Substitutions in a minibinder against a bacterial histidine kinase

The target was a bacterial histidine kinase, possibly a single domain of it: MLRVLLVDNHAERAAPLTQLLSDAGYNVIGRLSDTANLHDAVSALQPDVVIIDTESPSRDTLEHLIVMNSNAPRPIVMFTHDGDRDKIREATKAGVSAYVVGGLAGDRLRPIMDAAIARFEEFKSLRLELNEANSKLSERKVVEKAKGLLMKQRGISEDEAYGMLRNMAMKQNIRLATLAEQVVQAAKLLF

The starting minibinder had this sequence: SREALEEQLKLLRETAAPFFALLDYFKEGFKNDEDMLARVLRLEKRASAFMKANDAVFQYMIRQ

This is the structural model for those sequences.
Amino acid sequence: MLRVLLVDNHAERAAPLTQLLSDAGYNVIGRLSDTANLHDAVSALQPDVVIIDTESPSRDTLEHLIVMNSNAPRPIVMFTHDGDRDKIREATKAGVSAYVVGGLAGDRLRPIMDAAIARFEEFKSLRLELNEANSKLSERKVVEKAKGLLMKQRGISEDEAYGMLRNMAMKQNIRLATLAEQVVQAAKLLF
Amino acid sequence: SREALEEQLKLLRETAAPFFALLDYFKEGFKNDEDMLARVLRLEKRASAFMKANDAVFQYMIRQ
């Protein structure tokens, strides 16, 4: 059962919206009247998804989302009546996974929520893979640079330079790329 | 609303463009590394499939 943190500034809508979410199979584990304490609430409750129900997202709301997204990113679904293009763009940049203009329908709630959560999780997965590829490219480049420095300084072959780096990394129980970075940094300081 | 959905689809495409630009950068960086190039190409395939799936969902919602 997915755990929902609800942000809703209309107390009269809290019970109907909570019931709609419960009927759809969601567990509303907390409710906030605004976004001021959103980061703290997300950290304490660890929700699976954040739902924001607002007439129009304020500048403060968007700033609070940016803070939450920087520290403890979660799927965010925003239900609003404000279809302004600048607001949609700002909300998306702040990390809103789905910006829904208009009311809720029970038969549409589940598909909207599922799509928003899946989109967030796949983006997260794709970003992690991209970061890994970037790290591996950087590692390859620094190892090549360290080999080149050793070849030049010691007048040794590429194979000999690689062997030295590998052996030194093994002796220090560190990764080859970590040692290579140390060699490159030491060279910058000496020359 | 239709207009809001169309804007969100446009933003999704705009957000994805830098991601695909980085994948192109990695293809060049790994062009002589068969294993990493294969990984980057698989990642590109996943990202393309993801964008195609989301585009289809938005198009369906827009026509409702």

All structures and binding changes described here were predicted by a computational model, not observed in experiments.

The first step changed leucine 43 to histidine in the binder's second helix, where the leucine lay against the target's Leu126, Glu129 and Leu130. The substitution was predicted to be severely damaging. No reliable complex emerged, probably because a polar ring was a poor partner for two leucines.

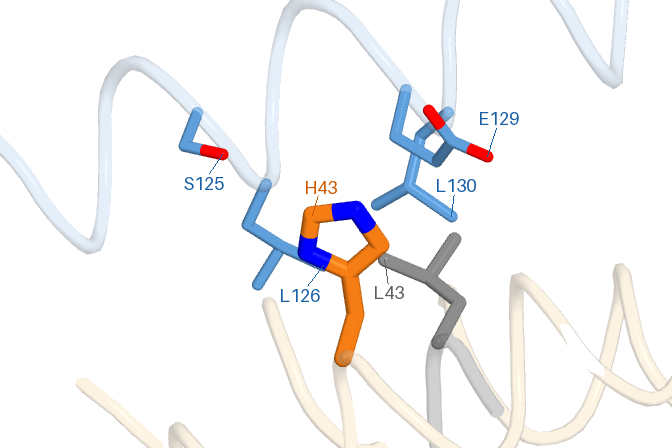
Leucine 43 to histidine, with the old side chain in gray, the new one in orange, and target residues Ser125, Leu126, Glu129 and Leu130 in blue. Throughout, dashed lines are the polar contacts of just the one model drawn; some don't hold up in repeat predictions, and the text doesn't count them.

The starting design remained the incumbent, the best so far and the base for each new variant. Its Ala47 touched the target's Leu126, and the next step took alanine 47 to tryptophan. By the model, this variant was far less likely to bind. It had no dependable placement, suggesting that the site lacked room for a large ring.

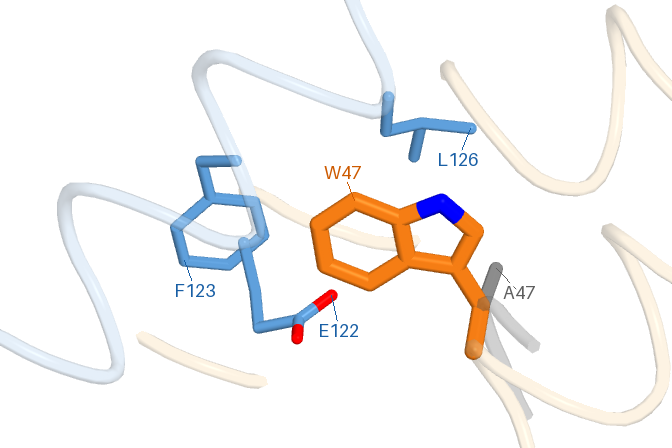
Alanine 47 to tryptophan, beside target Glu122, Phe123 and Leu126.

Farther along that helix, asparagine 54 to arginine replaced a hydrogen-bond partner of the target's Arg119. The modelled interaction became much weaker, and its geometry uncertain. Placing one positive charge beside another was a plausible cause.

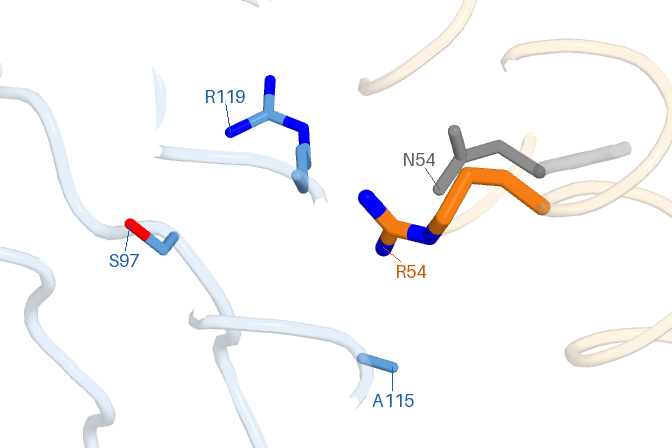
Asparagine 54 to arginine, with target Ser97, Ala115 and Arg119.

Phenylalanine 58 to tryptophan enlarged a second-helix residue that only grazed the target's Arg119. This was predicted to diminish binding sharply. The model could not settle on a complex, a loss that so slight a contact did not explain.

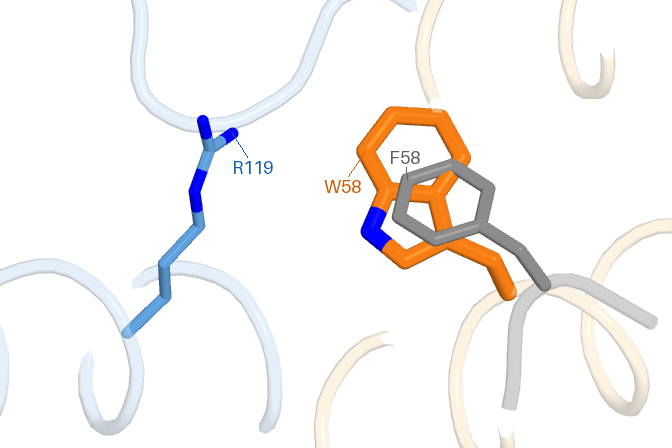
Phenylalanine 58 to tryptophan, near target Arg119.

Phenylalanine 58 to methionine then put a flexible chain in place of the same ring at the edge of the target's Arg119. Predicted binding fell steeply, with no reliable arrangement to inspect. Excess bulk alone therefore seemed unlikely to account for this position's sensitivity.

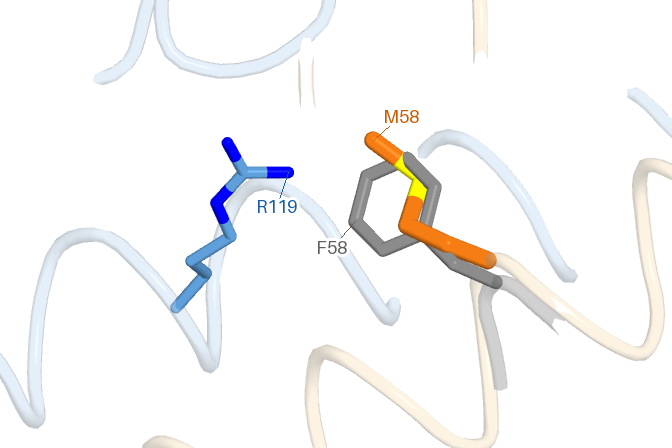
Phenylalanine 58 to methionine, near target Arg119.

In the binder's first helix, glutamate 7 to phenylalanine replaced a residue that rested against the target's Arg85 and Ile88 and formed salt bridges with Arg85 and Arg89. The substitution was predicted to be advantageous, and the variant became the incumbent. Phe7 gave up both bridges but still lay against Arg85 and Ile88. The binder's Gln8 also reached Ile88, and its Arg39 no longer sat close to the like charge of the target's Lys136. Covering the isoleucine and the arginine's hydrocarbon stem with a ring may have been worth more than the salt bridges, which often contribute little when exposed to water.

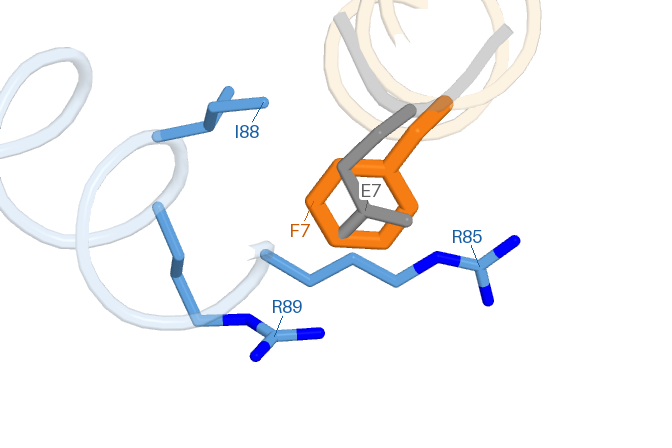
Glutamate 7 to phenylalanine, with target Arg85, Ile88 and Arg89.

Phenylalanine 7 to aspartate next exchanged the ring on the target's Arg85 and Ile88 for a short acid. The modelled interaction got far weaker, so Phe7 stayed. No trustworthy complex was produced. Aspartate presumably lacked both the nonpolar surface of phenylalanine and the reach of glutamate, despite a charge suited to the nearby arginines.

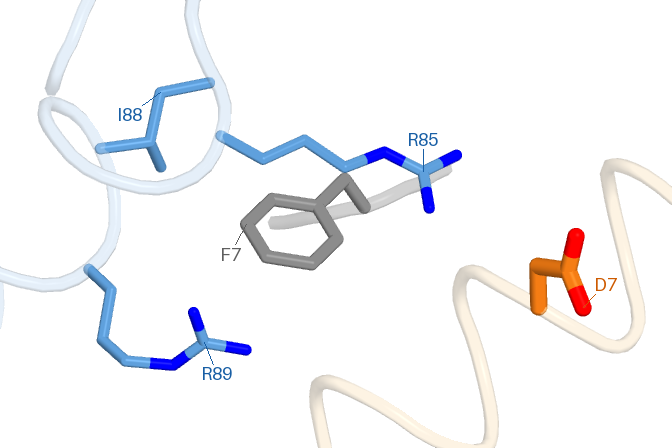
Phenylalanine 7 to aspartate, overlaid on the earlier design's pose, with target Arg85, Ile88 and Arg89.

Arginine 46 to leucine altered a second-helix residue that formed a salt bridge with the target's Glu122, hydrogen-bonded to Ser125 and leaned on Leu126. The model rated this highly damaging and left the binder's position unresolved. Leucine could offer nonpolar contact, but probably nothing to replace the two polar links.

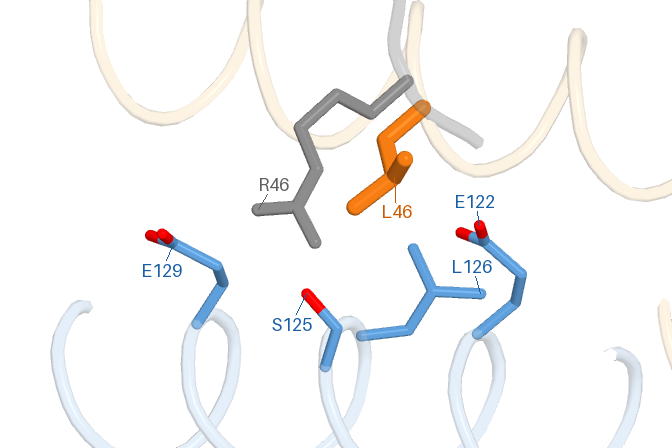
Arginine 46 to leucine, with target Glu122, Ser125, Leu126 and Glu129.

Leucine 43 to asparagine returned to the binder residue lying across the target's Leu126, Glu129 and Leu130. It was predicted to diminish binding and was not kept. Asn43 touched Glu129 and hydrogen-bonded to it but left both leucines. The binder's Arg46 and Phe50 also lost contact with the target's Leu126, although its Leu12 and Thr15 gained contact with the target's Phe123. As with histidine, a polar group appeared to be a poor exchange for hydrophobic packing.

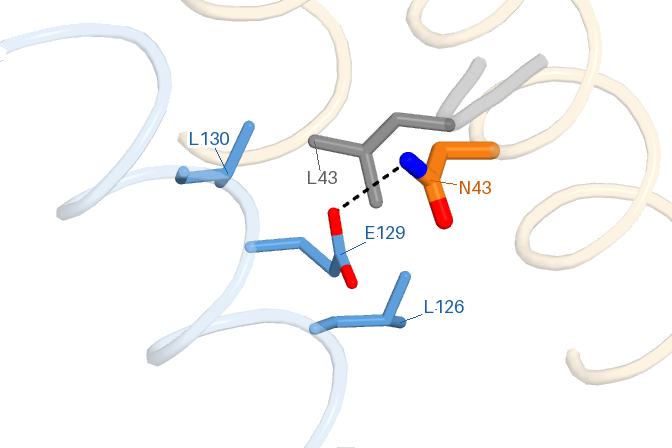
Leucine 43 to asparagine, with target Leu126, Glu129 and Leu130.

Leucine 11 to valine shortened a first-helix side chain that sat against the target's Ile88 and Arg89. The variant was less likely to bind, by the model, and the incumbent stood. Val11 met Arg89 and Thr92 but not Ile88. Meanwhile the binder's Phe7 reached the target's Arg89, and its Gln8 touched and hydrogen-bonded to the target's Thr92. These additions apparently did not make up for leucine's reach to the isoleucine.

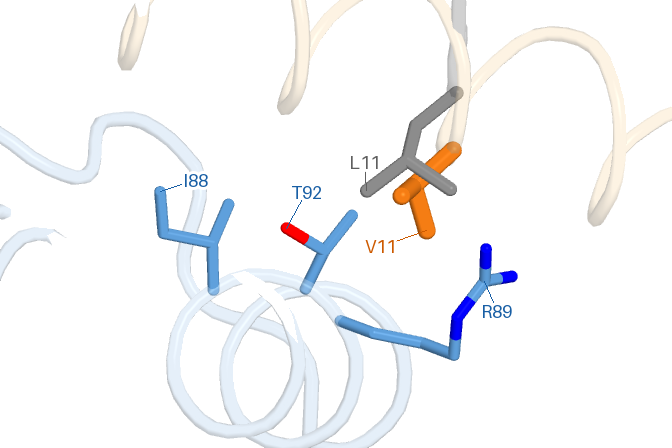
Leucine 11 to valine, with target Ile88, Arg89 and Thr92.

Arginine 46 to histidine placed a small polar ring where the binder engaged the target's Glu122, Ser125 and Leu126. A much weaker interaction was predicted, without a well-defined complex. Histidine is shorter and mostly neutral, so this result and the one for leucine both pointed to a need for arginine's length and charge.

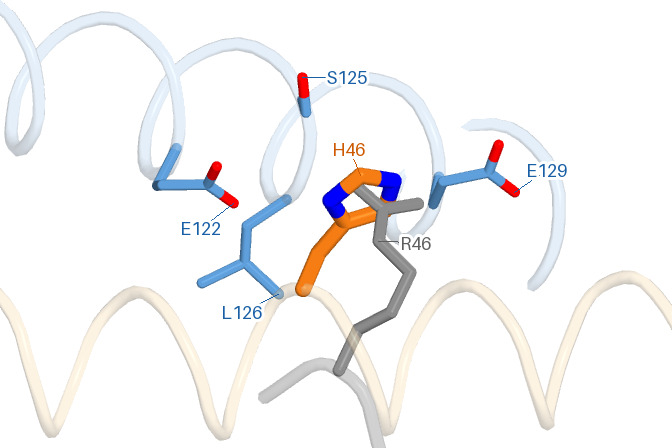
Arginine 46 to histidine, with target Glu122, Ser125, Leu126 and Glu129.

Leucine 23 to glycine removed a first-helix side chain that touched the target's Leu130. This was predicted to boost binding, and Gly23 joined Phe7 in the incumbent. The glycine had no persistent contact with the target. Elsewhere, the binder's Thr15 gained contact with the target's Phe123, while its Ala47 parted from the target's Leu126. The helices may have settled differently, but the contacts did not clearly explain the gain, especially as glycine usually destabilizes a helix.

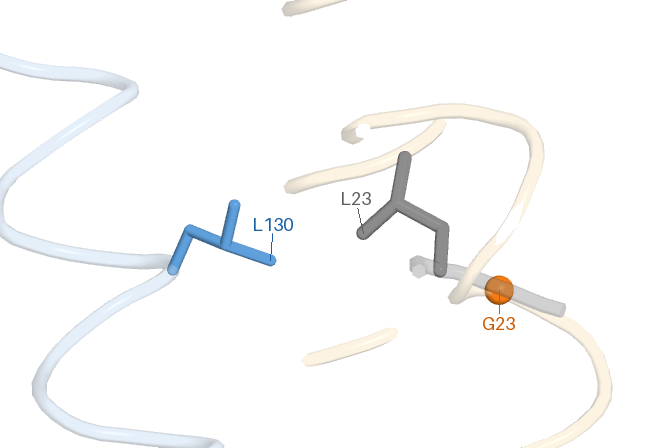
Leucine 23 to glycine, beside target Leu130.

Next door, leucine 22 to asparagine changed another binder residue resting on the target's Leu130. The model judged it very damaging, and Leu22 was retained. Asn22 held no lasting contact, and the binder shifted: its Phe7 left the target's Arg85 and Ile88, its Gln8 left Ile88, and its Leu5 came against the target's Phe123, Leu126 and Arg127. Leu22 thus seemed to be a hydrophobic anchor that kept the helix in register.

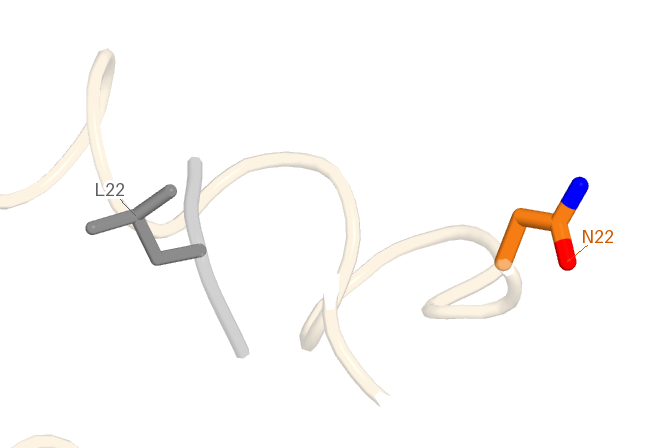
Leucine 22 to asparagine, with the old binder overlaid on the new pose and no target residue near enough to draw.

Asparagine 54 to arginine was then made in the current incumbent, where the asparagine both hydrogen-bonded to the target's Arg119 and lay against it. Binding was again far less likely in the model, which gave no credible placement. The presumed repulsion between arginines apparently persisted in this background.

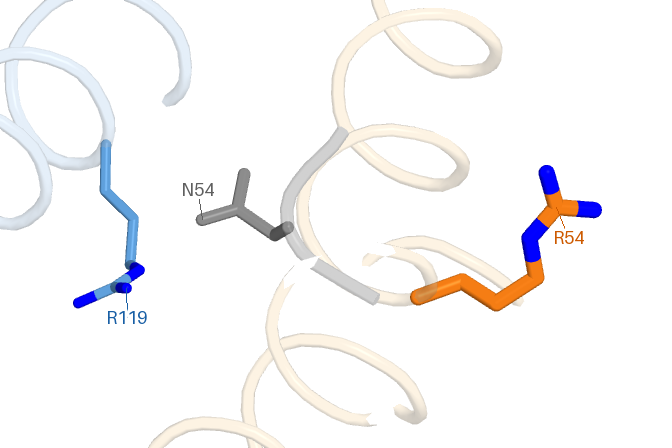
Asparagine 54 to arginine, overlaid on the earlier design's pose, with target Arg119.

Threonine 15 to phenylalanine enlarged a first-helix residue in contact with the target's Phe123. The modelled interaction got weaker, so the threonine stayed. Phe15 lay against the target's Thr92 and Lys93 instead of Phe123, perhaps because the ring could not fit the space that threonine had filled.

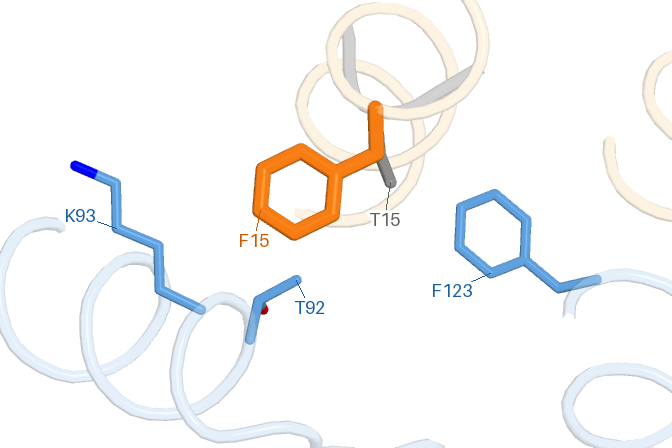
Threonine 15 to phenylalanine, with target Thr92, Lys93 and Phe123.

Proline 18 to leucine altered a first-helix residue that just brushed the target's Leu130. It was predicted to diminish binding greatly, and no convincing complex formed. That marginal contact did not account for the result, though proline may have bent the helix in a way that suited the target.

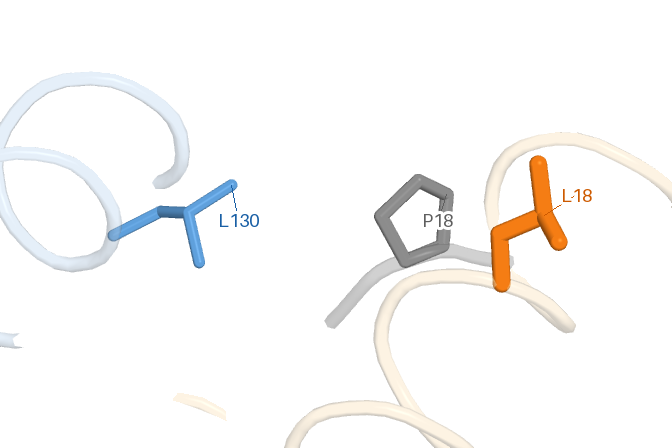
Proline 18 to leucine, near target Leu130.

Phenylalanine 58 to leucine replaced a binder ring that by now rested against the target's Arg119. The prediction was a large loss of binding, with the binder's location in doubt. Taken with tryptophan and methionine, this suggested that the particular size and flat shape of phenylalanine mattered more than hydrophobicity alone.

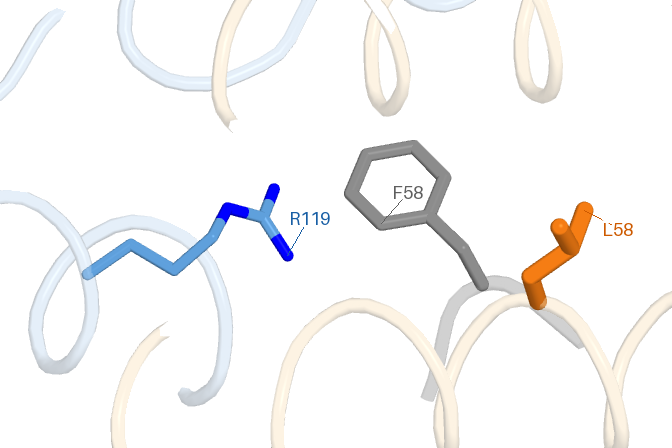
Phenylalanine 58 to leucine, near target Arg119.

Valine 57 to tyrosine lengthened a second-helix residue that scarcely reached the target's Ala115. The modelled interaction got stronger, and the variant became the incumbent. Tyr57 settled against Ala115, and the binder's Met61 gained contacts with the target's Arg108 and Ile112. The ring probably filled space above the small alanine and helped this end of the helix lie against the target.

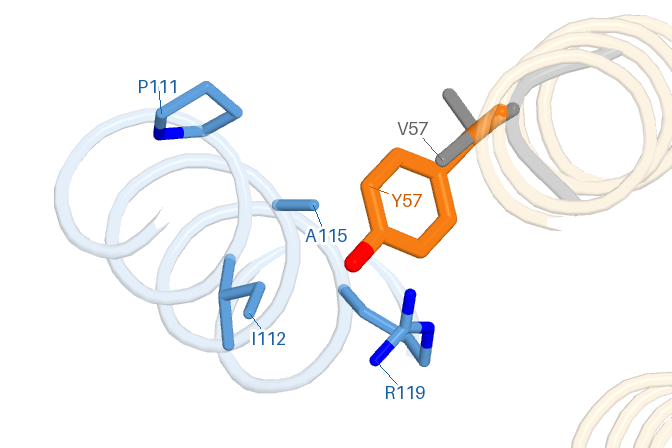
Valine 57 to tyrosine, with target Pro111, Ile112, Ala115 and Arg119.

The best design overall combined glutamate 7 to phenylalanine, leucine 23 to glycine and valine 57 to tyrosine. By the model it was far more likely to bind than the start, and its interface was predicted with confidence. Its sequence was: SREALEFQLKLLRETAAPFFALGDYFKEGFKNDEDMLARVLRLEKRASAFMKANDAYFQYMIRQ

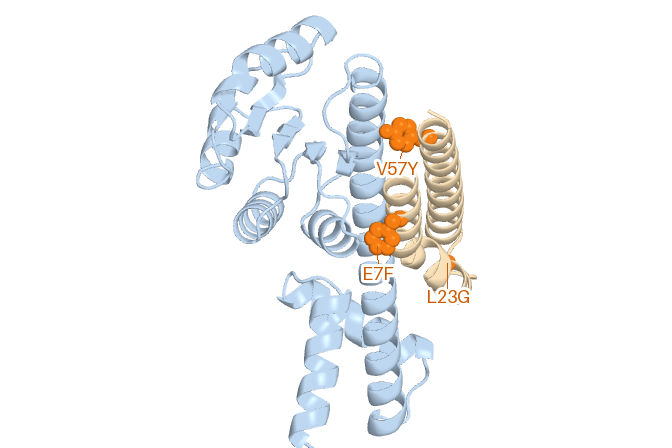
The whole final complex, with the target in pale blue, the binder in pale orange and the side chains that differ from the start as orange spheres.

The predictions favored a binder that covered the target's Phe123, Leu126 and Leu130 with hydrophobic side chains, including leucines at binder positions 22 and 43. The binder's Phe19 and Phe50 shared that surface, and its Tyr25, Phe26 and Phe30 extended the cover to the target's Leu137, although these aromatic residues were never varied. Around the target's Ile88, the model preferred phenylalanine at binder position 7 and leucine at 11. Near the target's Ala115 and Arg119, it preferred tyrosine at binder position 57 and phenylalanine at 58. The favored polar partners were the binder's Arg46, for the target's Glu122 and Ser125, and its neutral Asn54, for the target's Arg119.

The predictions also favored proline at binder position 18 and glycine at 23, for reasons the contacts left unclear. They argued against polar residues at 22 and 43, large rings at 15 and 47, a short acid at 7, shorter side chains at 11 and 46, and a positive charge at 54 facing the target's Arg119.